Designing a minibinder for a STAS domain protein

The target is a STAS domain-containing protein from Candidatus Marinimicrobia.

Target sequence: MVDFPFSLVKLDDVIVLRIGGYLDRRGIKHLREILLENYADIETPIVVNFSNGEPNSLLVAVFFEILDIRNKDLKKIAFTNLDEPVRRALEATGILSFCTVYVSEAEARGMNR

Starting binder sequence: NKKKKKKKSEELEKLLDKEIGELFKNMAKDVKKIKKKSSGSDEEEKKMKPLRSFNKKKDKLLKEFDKLEQ

Structure prediction before any mutation:
Amino acid sequence: MVDFPFSLVKLDDVIVLRIGGYLDRRGIKHLREILLENYADIETPIVVNFSNGEPNSLLVAVFFEILDIRNKDLKKIAFTNLDEPVRRALEATGILSFCTVYVSEAEARGMNR
Amino acid sequence: NKKKKKKKSEELEKLLDKEIGELFKNMAKDVKKIKKKSSGSDEEEKKMKPLRSFNKKKDKLLKEFDKLEQ
């Protein structure tokens, strides 16, 4: 019951959130609590990897909460590894007007430059 | 009744998804209008108003939904 399909790893230059499957309301509540308590008001960017994830309305709403808190740096959340159906779903919510999309975590970190 | 609870839970999840989806549509529409009329840092700052409005409506909706599940 407490084993949700996401992981958070703090690296030197980013916080990487990896969504590994479908998050139900309990999992989204848990992720929300972690993000709000630890990561919402710091300057370190959050990179969200959706390679194994499924977006849903509640999960996207969490990201909009974080964007509101970070208001000064609206582009401090990025998405990676979006297949076309996932990208279209995120675009329909309007969140991609506030966030950058990269192909991979490496691109989001600028490691290919 | 496990089968009845599971079906009720599925119906509530679909309703919640639909209601939040409508909130997204309204916010996305407002953001599009700002994008058409603004540029650069002015656009970024003005987008915060519809985002905050969405967050307030979403919180109210979730509180109402939690009551239905009690």

Every structure and binding outcome here is a computer prediction, not a measurement.

The first mutant carries E13D and D17E in the binder's first helix. E13 forms a salt bridge with target R25, and D17 hydrogen bonds to target S57. Is the pair harmful or helpful to the complex? Neither; it is predicted to be roughly neutral. D13 keeps the salt bridge, while the longer E17 hydrogen bonds to target Y22 and rests against target L58. Both remain acidic, which may explain the tolerance. The starting design stays as the reference, the best design so far and the base for each mutant.

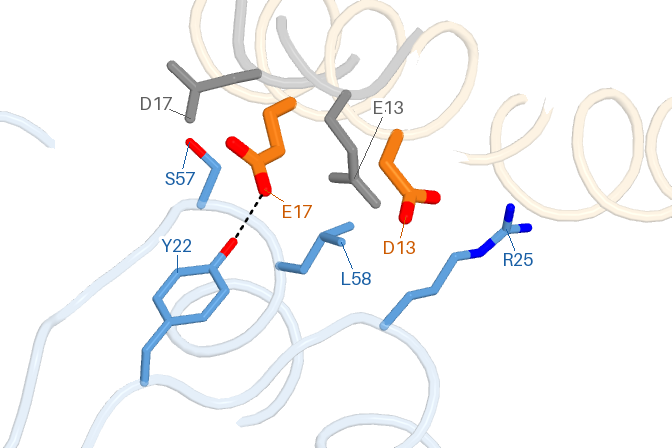
E13D and D17E near target Y22, R25, S57 and L58, with old side chains in gray, new ones in orange and target residues in blue. Throughout, dashed lines are the polar contacts of just the one model drawn; a bond that most other predictions lack is treated as absent in the text.

How do D17L and M27K affect the favourability of binding? D17 hydrogen bonds to target S57, and M27 lies against target F64. Predicted favourability drops sharply, with no reliable placement of the binder. Leucine cannot make that side-chain hydrogen bond, and lysine brings a charge to a hydrophobic contact, so either could be responsible.

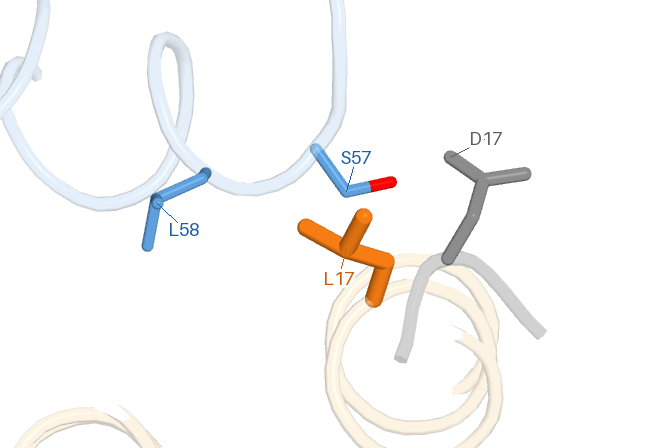
D17L beside target S57 and L58.

V31 touches target F98, and E69, on the second helix, pairs with target R25. What is the impact of V31G with E69Y? Strongly negative, most likely: the prediction settles on no convincing complex. Glycine removes a hydrophobic side chain and tends to loosen helices, while tyrosine gives up the charge that complemented the arginine.

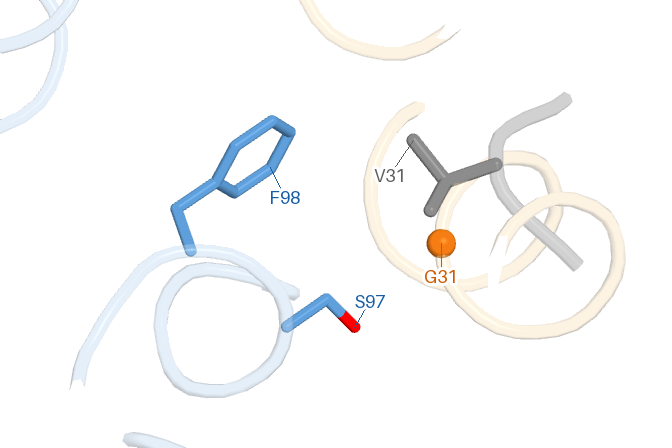
V31G beside target S97 and F98.

Does the binder do better with F54A, D59T and E69V? F54 covers target A61 and F64, D59 sits near the like-charged target E65, and E69 has its salt bridge to target R25. No, it is predicted to bind far worse, and its position becomes uncertain. Any relief of repulsion at position 59 is probably outweighed by losing the ring, the salt bridge or both.

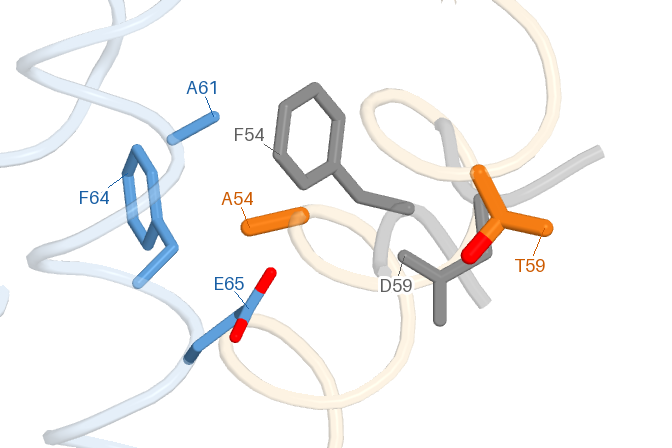
F54A and D59T with target A61, F64 and E65.

F24 nestles among target S57, V60, F64 and T93, V31 meets target F98, and N55 hydrogen bonds to the backbone of target F64. Do F24Y, V31S and N55Q hurt binding? Yes, predicted binding suffers badly, leaving no trustworthy arrangement to inspect. An added hydroxyl may crowd position 24, serine is a poor partner for an aromatic ring, and glutamine may overreach the backbone bond.

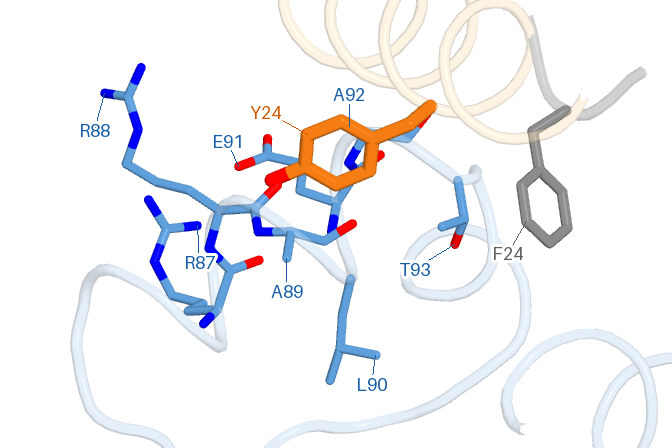
F24Y with the target stretch from R87 to T93.

Are F24A and M27V harmful or helpful? F24 contacts target S57, V60, F64 and T93, and M27 leans on target F64. Helpful, and by a large predicted margin. A24 touches only target T93, while V27 reaches both target F64 and F98. Further along the helix, E13 gains a hydrogen bond to the backbone of target R25, L16 packs against that arginine, and D17 switches to the backbone of target S57. Smaller side chains may let the whole helix seat better, though neither mutation is tested alone. Both are kept in the new reference.

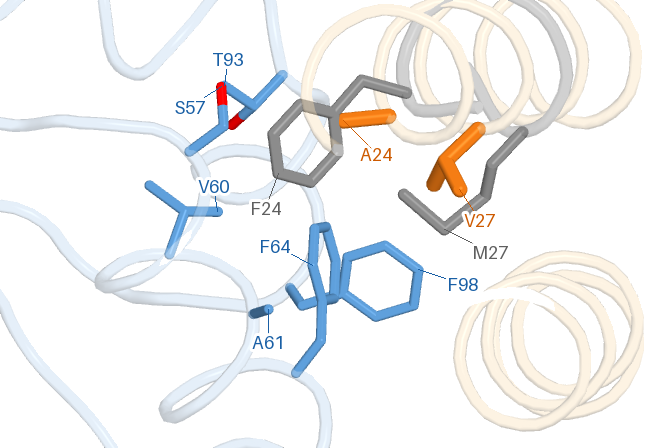
F24A and M27V among target S57, V60, A61, F64, T93 and F98.

A28 only grazes target residues E91 to G94, F54 covers target A61 and F64, and E69 pairs with target R25. What happens to the favourability of binding with A28L, F54Y and E69L? It goes down in the prediction. L28 packs against target A92 and G94, and Y54 keeps the old ring's partners, but L69 cannot form the salt bridge. L16 also loses target R25, and V31 loses target S97. The extra packing at position 28 seems not to cover these losses.

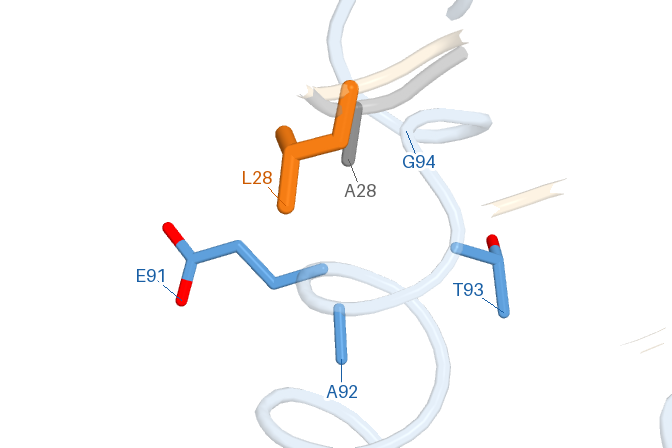
A28L against target E91, A92, T93 and G94.

How would you describe the impact of K3A, V27L and E44H? K3 has no lasting target contact, V27 touches target F64 and F98, and E44 rests on target L74. Negligible, most likely. A3 stays uninvolved, L27 retains only target F64, and V31 slips off target S97. H44 keeps target L74 and adds a hydrogen bond to the backbone of target N71. The computed gains and losses may cancel, and the reference is unchanged.

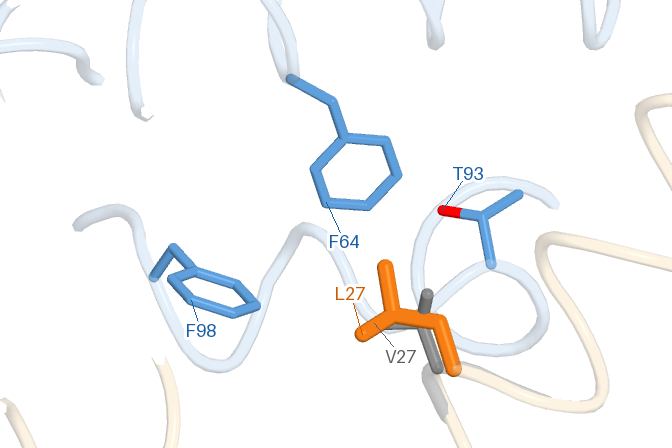
V27L near target F64, T93 and F98.

A28 skims the target around T93, E44 touches target L74, and K58 lies on target A61 while pairing with target E65. Is binding better with A28I, E44I and K58Y? No, it is expected to be much worse, with no dependable binding geometry. Tyrosine forfeits the lysine's salt bridge, and a branched isoleucine may be too bulky at position 28.

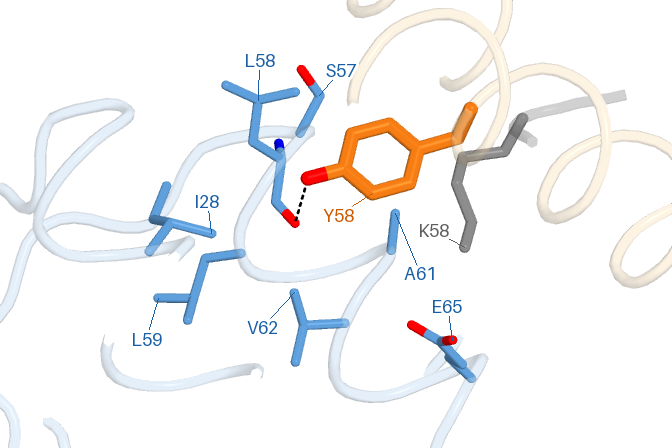
K58Y with target residues including L58, A61, V62 and E65.

Do E13P, I20L and V27A hurt binding? E13 touches target D24 and R25 and bonds to the latter's backbone, I20 sits on target S57, and V27 meets target F64 and F98. Yes, severely, according to a prediction that cannot place the binder with confidence. Proline may disrupt the first helix, and alanine may be too short to reach the target's rings. The subtler I20L cannot be judged in this company.

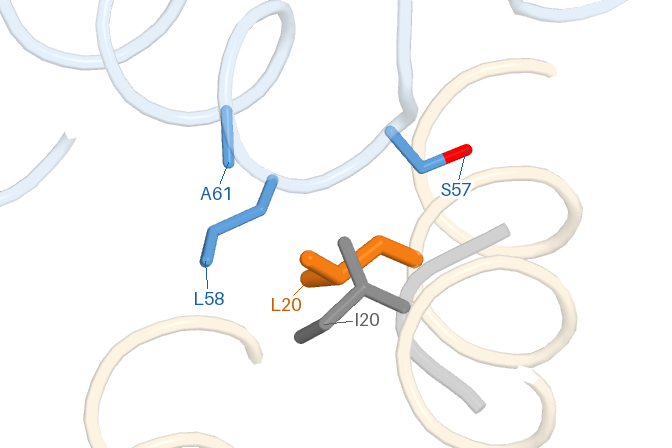
I20L near target S57, L58 and A61.

E13 lies against target D24 and R25, with its backbone bond to the arginine, and A28 brushes the target near T93. Are E13D and A28G harmful or helpful? Harmful, in the modelled complex. D13 forms a salt bridge to target R25 in place of the old contacts, and G28 remains marginal. L16 loses target R25, D17 stops packing on target L58, and V27 loses target F98. E13D was tolerated earlier, which casts suspicion on the helix-weakening glycine, but that was in a different background.

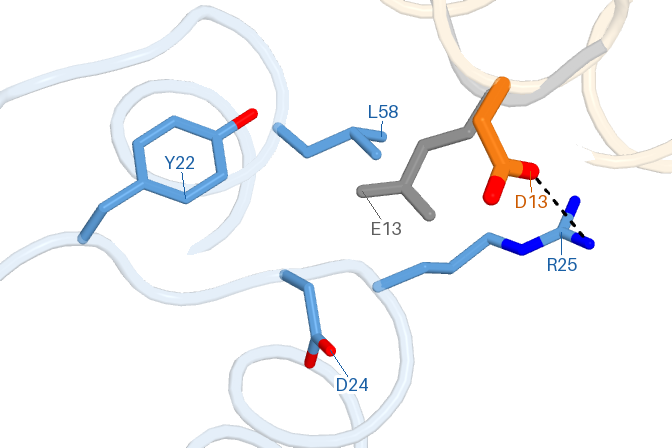
E13D among target Y22, D24, R25 and L58.

How is the favourability of binding affected by L16Y and A24V? L16 packs against target R25 and L58, and A24 against target T93. It falls steeply in the prediction. Y16 keeps the same partners and V24 adds target F64, yet D17 loses its hydrogen bonds to the backbone of target S57 and L58. Binder K58 also ends up near the like-charged target R32. Added bulk at either position plausibly props the helix away from its polar contacts.

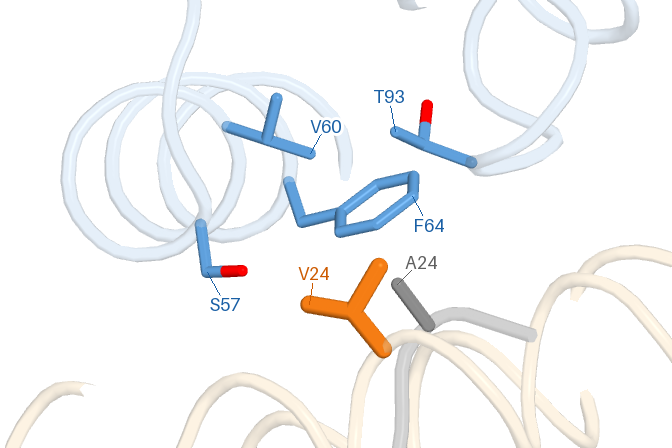
A24V with target S57, V60, F64 and T93.

E13 holds on to target D24 and R25, and V31 sits against target S97 and F98. What impact do E13L and V31P have? A large negative one, most likely, and the modelled binder shifts position. L13 now touches target L58, P31 has no persistent contact, and L16 moves from target R25 toward S57 and A61. Losing a polar contact at one end of the helix and putting proline near the other could each unseat it.

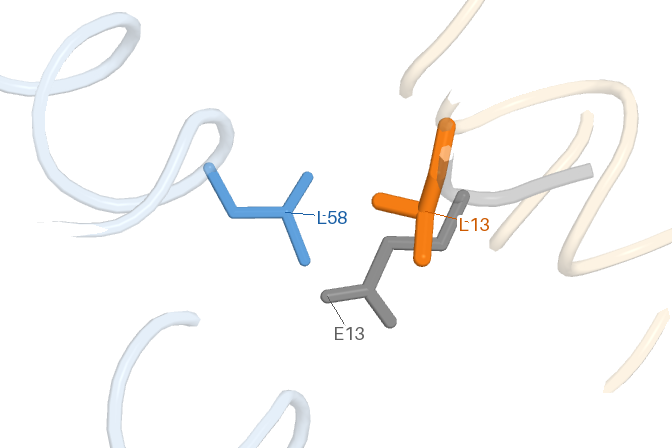
E13L next to target L58.

Does the binder bind better with I20H, L51K and F54I? I20 touches target S57, L51 fits among target F64, L67, D68 and F98, and F54 covers target A61 and F64. No, far worse by prediction, and no credible complex emerges. Lysine might seem suited to target D68, but its charge would enter largely hydrophobic surroundings. The other mutations also reshape nonpolar side chains at the interface, so the blame cannot be assigned.

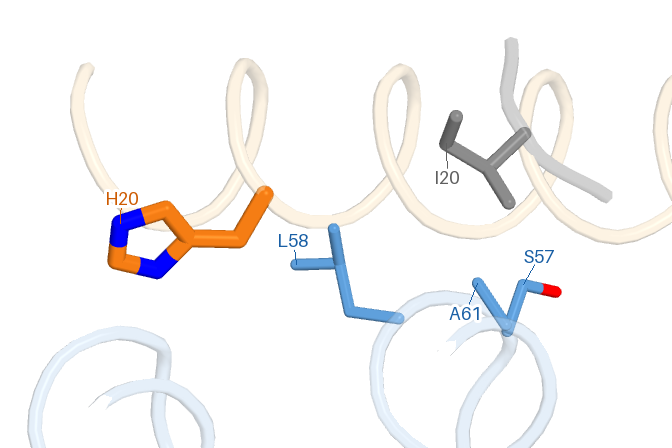
I20H near target S57, L58 and A61.

A28 makes only glancing contact with target E91 to G94, as L62 does with target R25 and L58. Does enlarging them with A28V and L62F hurt? Yes, predicted binding suffers. V28 packs on target T93 and F62 on target L58, but L16 loses target R25 and V31 loses target S97. Those same losses accompanied A28L, suggesting that bulk at position 28 displaces the helix.

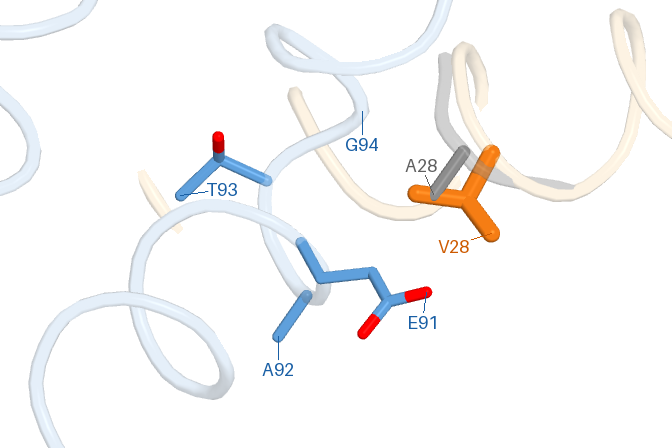
A28V against target E91, A92, T93 and G94.

Are L51K and N55S harmful or helpful? L51 sits among target F64, L67, D68 and F98, while N55 hydrogen bonds to target D68 and the backbone of target F64. Very harmful, the prediction says, with the binder's placement unresolved. Burying a lysine is again a plausible cause, and serine may be too short to span the gap that asparagine bridged.

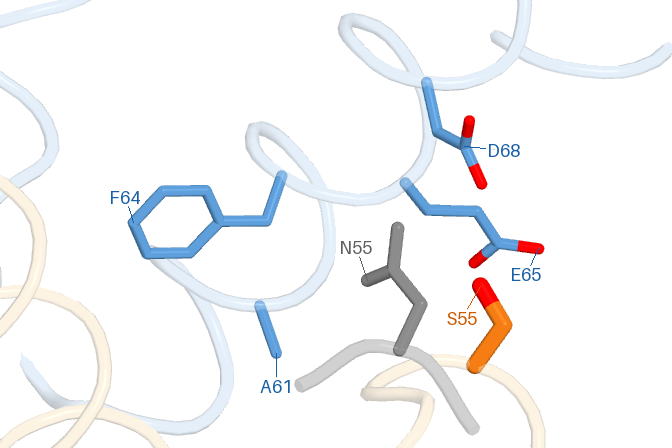
N55S with target A61, F64, E65 and D68.

D17 bonds to the backbone of target S57 and L58, V31 touches target S97 and F98, and N55 bonds to target F64 and D68. How do D17W, V31Y and N55Y affect the favourability of binding? It is computed to drop sharply, with no well-defined complex. Large rings probably overcrowd these close contacts, and tryptophan cannot accept hydrogen bonds as aspartate does.

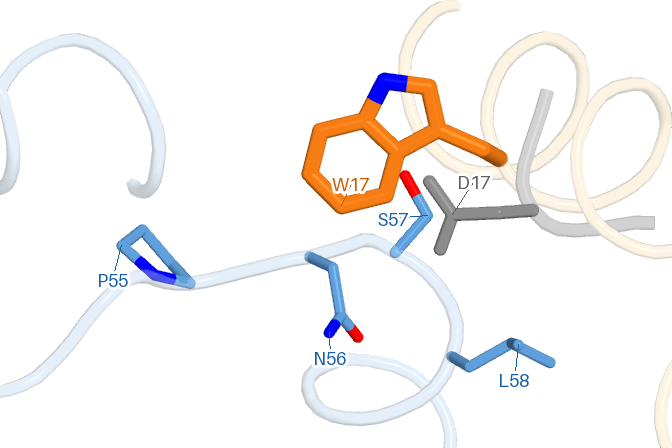
D17W beside target P55, N56, S57 and L58.

What is the impact of D17S, M48A and N55T? D17 grips the backbone at target S57 and L58, M48 packs against target N71 and L74, and N55 bonds to target F64 and D68. Strongly negative, most likely, and the predicted placement is again unreliable. Serine and threonine are still polar but may lack the necessary reach, while alanine removes most of the methionine's packing surface.

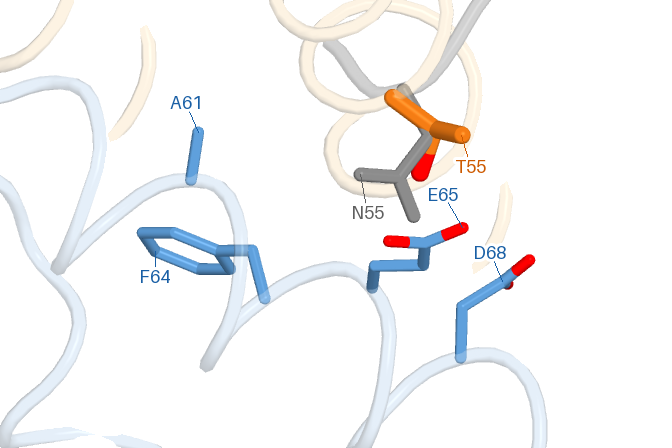
N55T with target A61, F64, E65 and D68.

K6 and F65 of the binder have no sustained target contacts, while N55 hydrogen bonds to target D68 and the backbone of target F64. Is binding better with K6E, N55L and F65Y? Yes, it is predicted to be better. L55 packs against target F64, E65 and D68, although L51 loses target L67. E6 and Y65 still make no steady contact. Leucine is close to asparagine in size and favours helices, so it may fill this space well without the hydrogen bonds. It is the likeliest contributor, but is not isolated. All three mutations are kept.

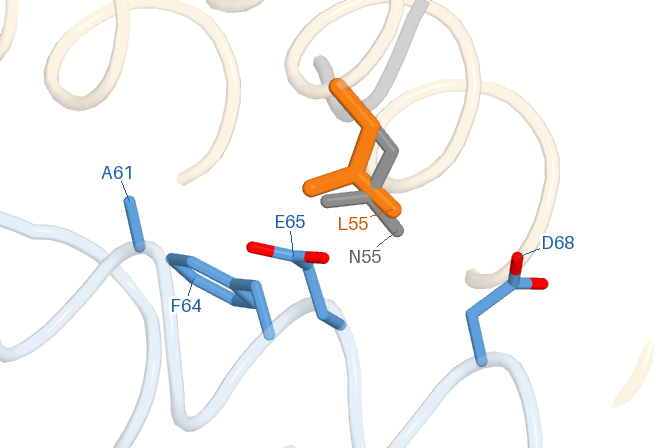
N55L with target A61, F64, E65 and D68.

This mutant is the best design overall. It differs from the start by K6E, F24A, M27V, N55L and F65Y, and is predicted to bind far better, with a confidently modelled interface.

Final binder sequence: NKKKKEKKSEELEKLLDKEIGELAKNVAKDVKKIKKKSSGSDEEEKKMKPLRSFLKKKDKLLKEYDKLEQ

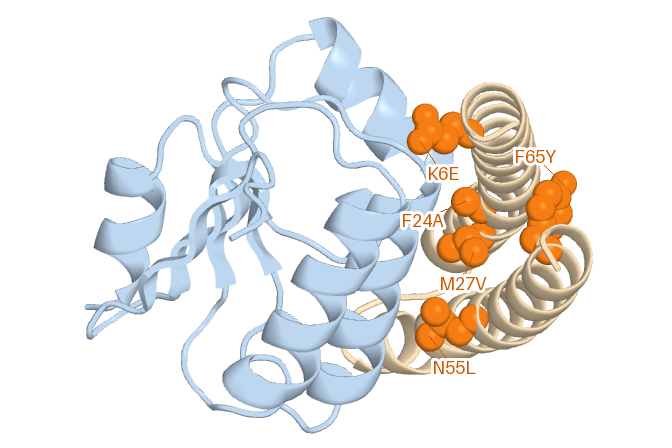
The final complex, with the target in pale blue, the binder in pale orange and the mutated side chains as orange spheres.

What does this target want from a binder? Most clues come from combined mutations, but the predictions favor a hydrophobic core around target F64 and F98, supplied by binder V27, V31, L51, F54 and L55. Position 27 accepts valine or leucine, and position 54 seems to prefer its phenylalanine. At position 55, mid-sized leucine or asparagine fares better than the shorter or longer residues tried. Where the first helix passes target T93, the predictions favor alanine at both 24 and 28.

Around that core, they favor complementary polar groups. Binder D17 bonds to the backbone of target S57 and L58, flanked by the packing of L16 and I20, and only mutants with an acid at 17 hold up. Binder E13, D66 and E69 gather around target R25. Binder R52 pairs with target D68, K58 with target E65, and E44 with target K76.

The predictions argue against lysine in the hydrophobic core, proline or glycine in the contacting stretch of the first helix, and giving up salt bridges for uncharged side chains. They also discourage adding bulk just to touch more of the target, since a new local contact often comes with losses elsewhere along the helix.